Fitting an antibody Fv to a DUF3969 family protein

How do you grip a surface where acidic side chains, greasy patches and exposed backbone lie side by side? Burying a polar group costs it its water, so a binder has to supply partners for such groups while covering the nonpolar ones. That is the problem posed by our target, a DUF3969 family protein from Pseudomonas. Every structure and binding outcome here comes from computation, and none from measurement.

Target sequence: MKMICVPLTLEAMRLLDINDCPDSLLETIHLTDEDYKKLLISGAVETINNTLGKIIDDYEDESINTNEDLIKALAIFKDHLTPENSSIMKKLIHLNTIAIKNHTGLFFFF

Starting Fv: VH: DVQLQQSGAELVRPGASVKLSCKASGYTSTNLYSHWVKQTPVHGLEWIGAIDIKYGDTAYSQKFKGKATKTADKSSSTAYMELRSLTSEDSAVYYCTIDILQHRHPLYWGQGTLVTVSS VL: DIVMTQSPKSMSMSVGERVTLSCKASENVHKYLSWYQQKPEQSPKLLIYGASNRHTGVPDRFTGSGSATDFTLTLSSVQAEDLADYYCGQNRGDALTFGAGTKLELK

Predicted complex (target, then binder):
């Protein structure tokens, strides 16, 4: 099962980097294969990769963890929101907002 | 320690419905992705479906669509599965299990619930 | 759904023998492959996760290996308490799918 998470504190982000973060210190969403397909079809992932120089794919983990990049990502997710993808895209927008508020990051485990 | 406590054994008649429960305790996170697994001697371990307890999103095996309905109660960390229109082929042990985020594997398994459908 | 194929279906062994169980996936599951042990009237118990990582408390005679589609579980020296059914399962896809199992029994 694919997932995206946000550490709720900077210490949680450090613990996540060493694979030792308690689940209670993360805000997490799970993606079905259908959710992942909708996210890819939206073009948001491709746009983030091209704009931010990221490699969000299903081969390795990736993150967006600077304030500047998180603000750009939030705009991209909002621009790619449709009725067809709203259930997953709204969750992503919410996580992105939490990451900005807590000065942490979006972490993709695909 | 995390424990999954499942509801007790069920003896039911064909055509009835049964609702099974699985309560997580000792788990401090709301990030609960719960699976249900059917076990029979003939088919072994069969995945029925899953539910994200926080968000209520569900996934179903194609075989069990229309047979099984999953719900959850986030406040009690409890997952439910209703099986409807029971036949003798639904007689099985039903397990619940919880995924662990960073390792993507079912770690915690309930004790199983035996469902026996007999006329 | 990703089909998991286990072999052999059953195996009779003497204590101290080396055992190798096979699990093959119908498509690439990367490392998201686990091995479970199940004794009569018990729940499955996790042995190996991520293809090769032993779960806490699992004896080092259990070794998982493989990646992508071909996986093995090796017991270097079978003990009487290892007599059980063994299942592989994958968690890469939406569906959590399992092999049909391998029964390990005493000769």
């Amino acid at each position: 099962m694919k997932m995206i998470c946000v550490p709720l504190t900077l210490e949680a982000m450090r613990l996540l980097d060493i694979n030792d973060c308690p689940d209670s210190l993360l805000e997490t969403i799970h993606l079905t294969d259908e959710d992942y397909k909708k996210l890819l079809i939206s073009g948001a992932v491709e746009t983030i990769n091209n704009t931010l120089g990221k490699i969000i794919d299903d081969y390795e983990d990736e993150s967006i963890n600077t304030n500047e990049d998180l603000i750009k990502a939030l705009a991209i997710f909002k621009d790619h929101l449709t009725p067809e993808n709203s259930s997953i895209m709204k969750k992503l927008i919410h996580l992105n907002t939490i990451a900005i508020k807590n000065h942490t990051g979006l972490f993709f485990f695909f | 320690d995390v424990q999954l406590q499942q509801s007790g054994a069920e003896l039911v008649r064909p055509g009835a419905s049964v609702k099974l429960s699985c309560k997580a305790s000792g788990y401090t996170s709301t990030n609960l992705y719960s699976h249900w697994v059917k076990q029979t001697p003939v088919h072994g371990l069969e995945w029925i479906g899953a539910i994200d307890i926080k968000y209520g999103d569900t996934a179903y095996s194609q075989k069990f669509k229309g047979k099984a309905t999953k719900t959850a109660d986030k406040s009690s960390s409890t997952a439910y599965m209703e099986l409807r229109s029971l036949t003798s082929e639904d007689s099985a042990v039903y397990y619940c299990t919880i995924d662990i985020l960073q390792h993507r594997h079912p770690l915690y398994w309930g004790q199983g619930t035996l469902v026996t459908v007999s006329s | 759904d990703i089909v998991m194929t286990q072999s052999p279906k059953s195996m009779s062994m003497s204590v101290g023998e080396r055992v190798t169980l096979s699990c093959k996936a119908s498509e690439n599951v990367h490392k998201y492959l686990s091995w479970y042990q199940q004794k009569p009237e018990q729940s499955p118990k996790l042995l190996i996760y991520g293809a090769s990582n032993r779960h806490t408390g699992v004896p080092d005679r259990f070794t998982g290996s493989g990646s992508a589609t071909d996986f093995t579980l090796t017991l270097s020296s079978v003990q009487a308490e290892d007599l059980a059914d063994y299942y592989c399962g994958q968690n890469r896809g939406d569906a959590l799918t399992f092999g049909a199992g391998t029964k390990l029994e005493l000769k």

Binder residues carry HC for the heavy chain or LC for the light chain, numbered sequentially along each, and residues without a prefix are the target's. Each step mutates the parent, meaning the best design so far.

1. Are HC Y27G, HC Y33L and HC D52N expected to increase affinity? No, a decrease is expected. In the parent, HC Y27 hydrogen-bonds to D23, HC Y33 lies against M1 and H30, and HC D52 hydrogen-bonds to H30. The variant cannot be placed reliably. Losing two rings and a charge may loosen this region, but we cannot divide the blame.

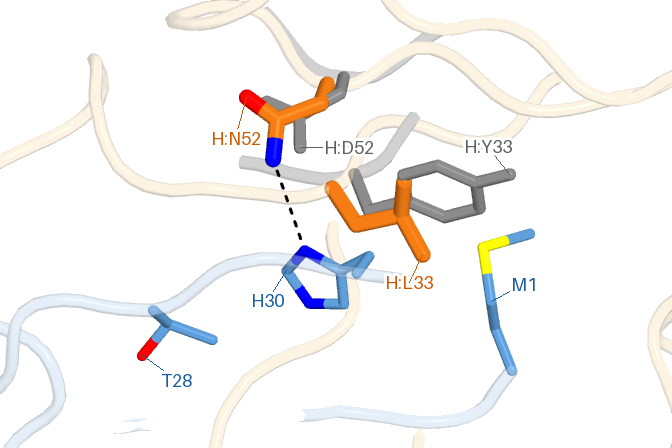
HC Y33L and HC D52N near M1, T28 and H30, with old side chains gray, new ones orange and target residues blue. Dashes in these pictures mark polar contacts in a single prediction; only those that persist from model to model count as bonds in the text.

2. What do HC D57N and LC D94Y do to the bound state? It is predicted to be greatly destabilised, with no dependable pose. Asparagine cannot keep the salt bridge from HC D57 to K91. LC D94 sits near the like charge of D33, but it also touches T32 and bonds to the D33 backbone, a fit that a bulky ring might spoil.

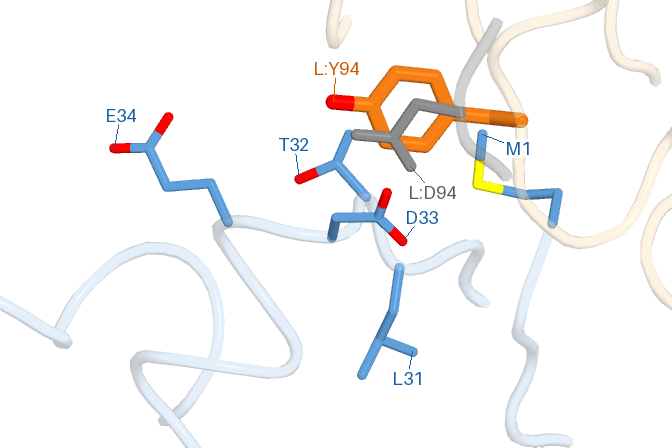
LC D94Y, laid onto the parent's pose, near M1, T32, D33 and E34.

3. Are HC D52H and LC G93K likely to harm binding? Yes, severe harm is predicted. HC D52 is a hydrogen-bond partner for H30, while LC G93 only grazes M1 and D33. Lysine near an aspartate sounds attractive, yet either larger side chain could crowd the site. With no trustworthy pose, that remains conjecture.

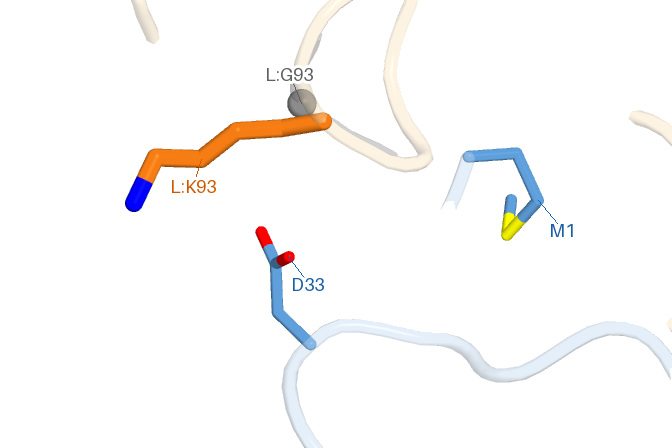
LC G93K, laid onto the parent's pose, beside M1 and D33.

4. Should we expect higher affinity from HC Y33F, HC D57L and HC R104S? No, a large decrease is expected, and the placement is uncertain. Phenylalanine keeps the ring that covers M1 and H30, but leucine offers K91 no charge. Serine is probably too short to replace HC R104, which rests on F109 and bonds to its backbone.

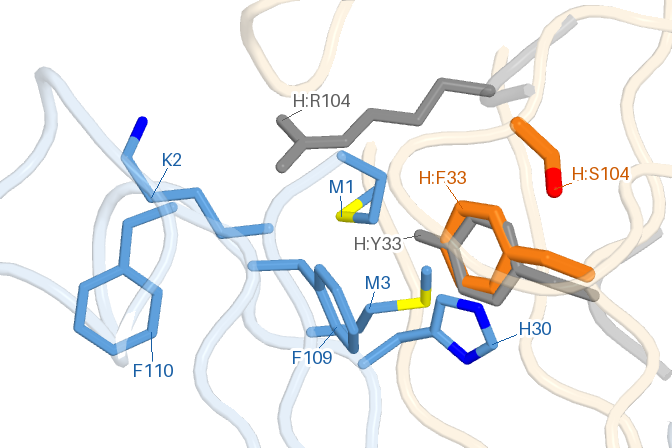
HC R104S and HC Y33F with M1, M3, H30, F109 and F110.

5. How would you characterise the impact of HC R104Y, LC N91D and LC R92Y? The modelled complex is strongly destabilised and has no settled geometry. The arginines that reach the F109 backbone and pair with D58 are both gone. LC N91 bonds to M1 backbone to backbone, which aspartate could also do, though the added charge may be unwelcome.

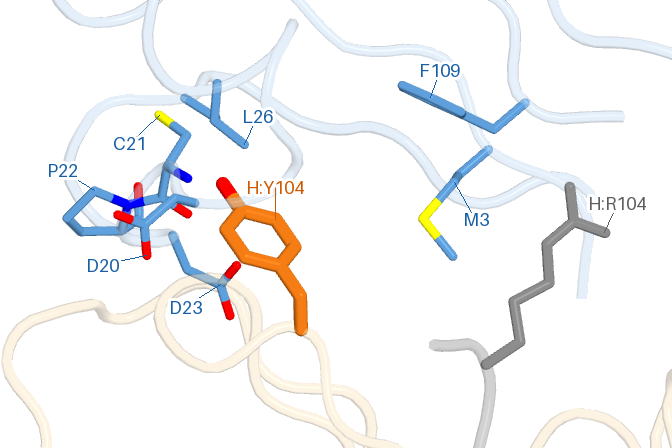
HC R104Y, laid onto the parent's pose, near M3, D23, L26 and F109.

6. Would HC S29H and HC D52H be harmful? Yes, they are predicted to be very harmful. The parent's serine sits against D23 and its aspartate bonds to H30, and we have no reliable picture of either histidine. HC D52H has now appeared in two large losses, which makes it a suspect.

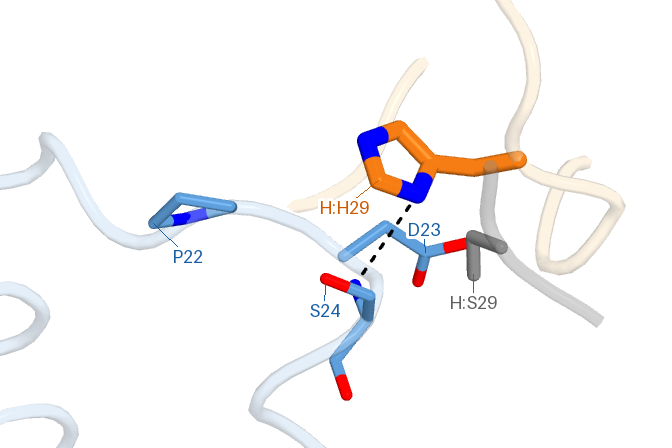
HC S29H alongside P22, D23 and S24.

7. Do HC Y33R, HC Y55M and HC D57H raise the expected affinity? No, they lower it, and no convincing pose emerges. HC Y55 bonds to E27 and lies against I29 and K91, whereas methionine has neither hydroxyl nor ring. The ring over M1 and H30 and the acid facing K91 also go, so several explanations compete.

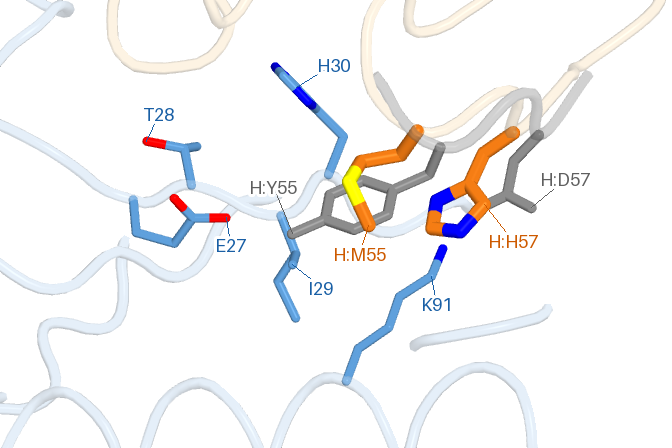
HC Y55M and HC D57H, laid onto the parent's pose, near E27, I29, H30 and K91.

8. How does the bound state respond to HC T28N, HC S29Y and HC Y55L? It is predicted to be much less stable, and cannot be modelled with confidence. HC T28 only brushes S24, but tyrosine in place of HC S29 adds considerable bulk beside D23. Leucine at HC 55 may be a poor substitute for a flat ring with a hydrogen-bond donor.

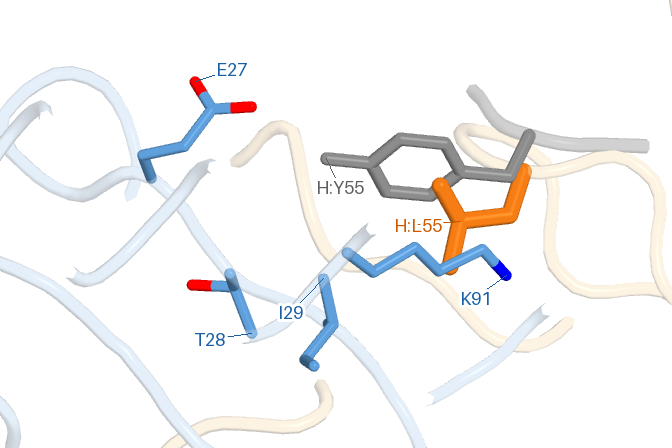
HC Y55L, laid onto the parent's pose, near E27, T28, I29 and K91.

9. Are HC Y55K, HC R104Y and LC N91D likely to hurt? Yes, a large loss is predicted, again without a credible pose. Lysine might pair with E27, but it would also bring positive charge toward K91. The other two mutations, at the contacts with F109 and M1, recur from step 5, so we cannot single out the lysine.

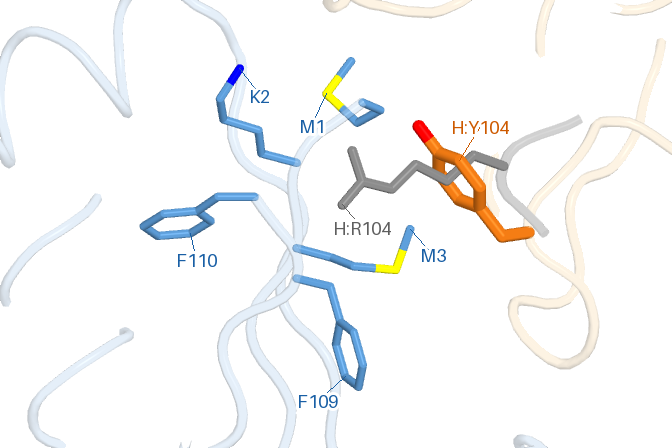
HC R104Y, laid onto the parent's pose, with M1, K2, M3, F109 and F110.

10. Are HC S29H and HC L101M expected to increase affinity? No, little change is expected, and the parent stays. The histidine touches S24 where serine touched D23. Methionine keeps leucine's contacts with M3 and L26 and adds C5 and F109, yet the pair gains nothing overall. Since HC S29H is tolerated here, suspicion for step 6 falls more heavily on HC D52H.

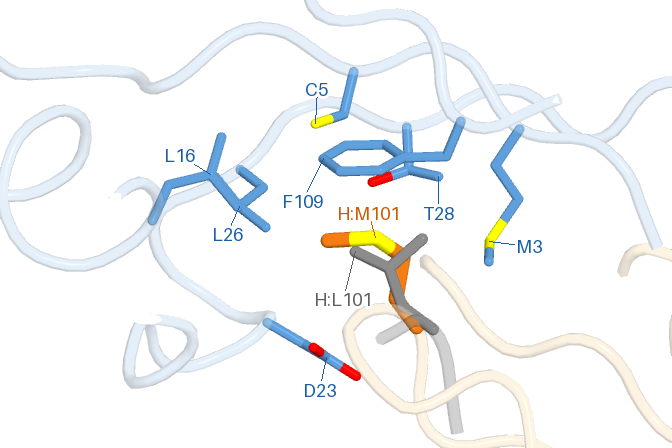
HC L101M among M3, C5, L26 and F109.

11. What is the impact of HC Y55W and LC H30Y on the bound state? The model has it stabilised, and this variant becomes the parent. Tryptophan trades the E27 bond and I29 contact for a bond to the T28 backbone, and lies against H94 as well as K91. A broad ring with an NH donor plausibly suits that spot. LC Y30 still touches Y59, now joined by LC Y32 and LC R92, and LC Y32 bonds to the F110 backbone. LC R92 loses its D58 salt bridge but escapes the like charge of K2. Either mutation could supply the gain.

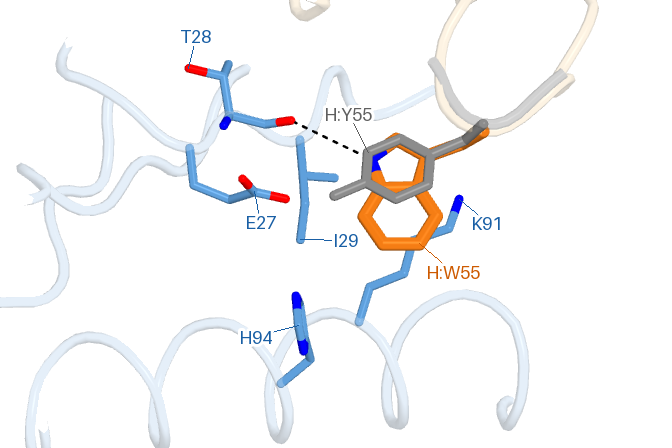
HC Y55W with E27, T28, I29, K91 and H94.

12. Are HC W55Y and LC H55Y likely to be harmful? Yes, harm is predicted, so we keep the parent. Tyrosine at HC 55 recovers E27 and I29 but gives up the T28 backbone and H94. LC 55 has no consistent target contact either way, so losing tryptophan is the likelier cause.

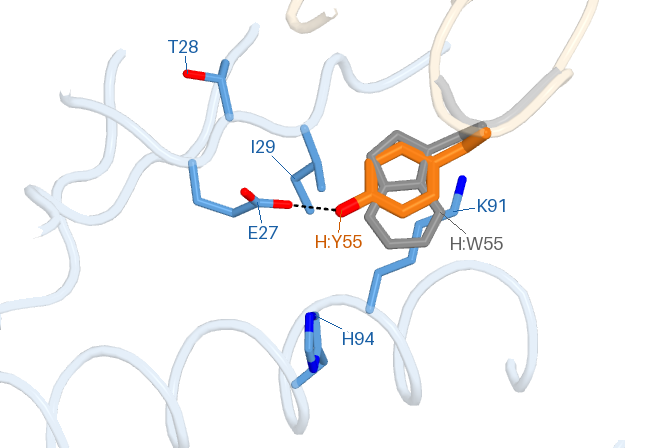
HC W55Y with E27, T28, I29, K91 and H94.

13. Would you expect HC D99E, HC I100T and LC Y32F to increase affinity? Yes, an increase is expected, and all three carry forward. The glutamate grazes M3 in addition to M1 and H30, while the threonine, like isoleucine, only skims M3 and D23. Phenylalanine keeps the Y59 contact and drops the F110 backbone bond, which suggests that the ring matters more than its hydroxyl. HC D52 gains a bond to the H30 backbone, but these small shifts do not clearly explain the improvement.

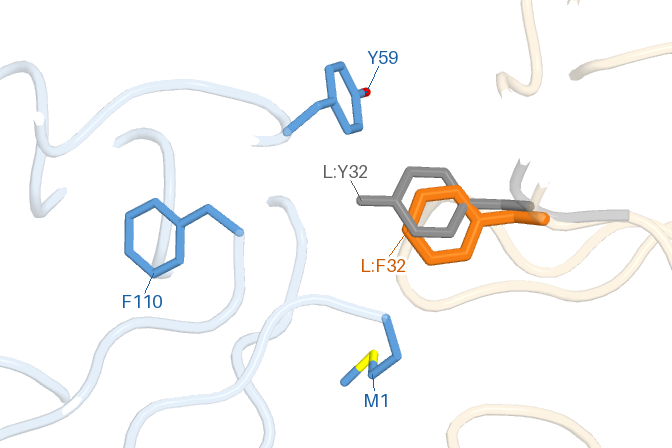
LC Y32F near M1, Y59 and F110.

14. How would you characterise the effect of HC S34M and LC H55Y? The bound state is predicted to be stabilised, and both enter the parent. Neither position contacts the target consistently, before or after. HC D52 even loses its packing and backbone bond with H30, and HC R104 its contact with M3. The contacts do not explain this gain, though better support for the loops is conceivable.

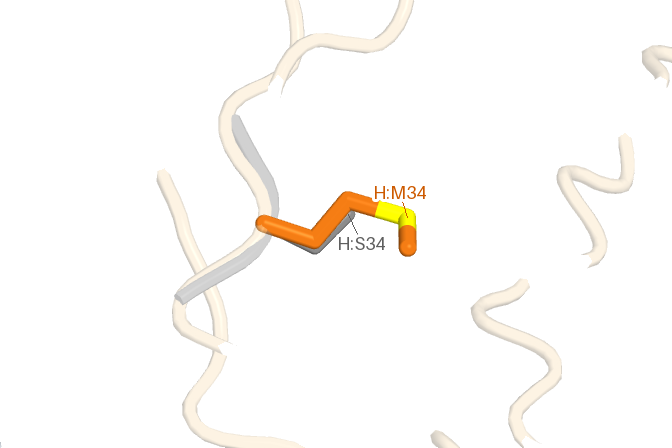
HC S34M, with no target residue close enough to be drawn.

15. Are HC L101M, HC Q102D and LC Y30H likely to harm binding? Yes, severe harm is predicted, and the parent stays. Methionine exchanges C5 for L26 and gains a backbone bond to D23. HC Q102 bonds to the N19 backbone, whereas aspartate only grazes C21 and the similarly charged D23. LC H30 still touches Y59, but LC F32 and LC R92 no longer do, and LC R92 is back near K2. HC L101M was tolerated in step 10, so the other two mutations are likelier culprits.

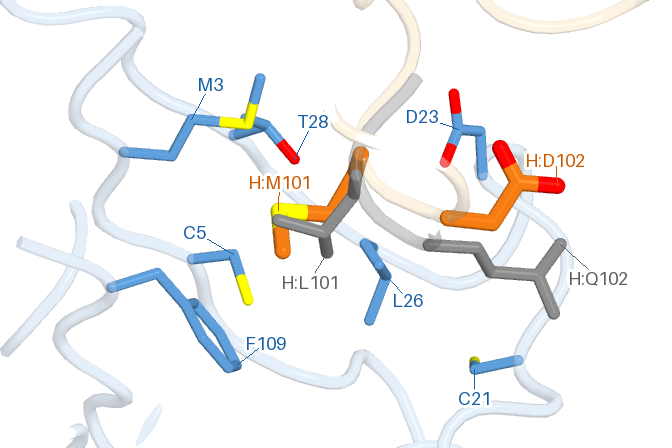
HC L101M and HC Q102D near M3, C5, C21, D23, L26 and F109.

The best design is therefore the one from step 14, carrying HC S34M, Y55W, D99E and I100T, and LC H30Y, Y32F and H55Y. Its interface is modelled with confidence, and its predicted binding is far better than that of the start.

Final Fv: VH: DVQLQQSGAELVRPGASVKLSCKASGYTSTNLYMHWVKQTPVHGLEWIGAIDIKWGDTAYSQKFKGKATKTADKSSSTAYMELRSLTSEDSAVYYCTIETLQHRHPLYWGQGTLVTVSS VL: DIVMTQSPKSMSMSVGERVTLSCKASENVYKFLSWYQQKPEQSPKLLIYGASNRYTGVPDRFTGSGSATDFTLTLSSVQAEDLADYYCGQNRGDALTFGAGTKLELK

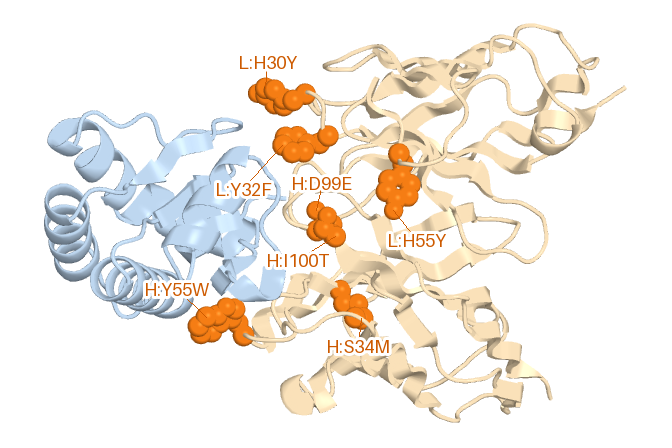
The final complex, with the target pale blue, the binder pale orange and side chains that differ from the start as orange spheres.

So what does this target want? The predictions favor tryptophan at HC 55, against K91 and H94 and bonded to the T28 backbone, and aromatic rings at LC 30 and LC 32 around Y59. They favor keeping HC Y33 over M1 and H30, and a nonpolar side chain at HC 101 against M3 and F109. Around these sit the polar partners: HC D52 for H30, HC D57 for K91, HC R104 for D61 and F109, and HC Y27 for D23. HC N31, HC Q102, LC N91 and LC D94 bond to the target's backbone.

The predictions discourage histidine at HC 52, nonaromatic residues at HC 55, an acid at HC 102, and replacing HC D57 or HC R104. Because every step combines mutations, these preferences are inferences from how the combinations fare.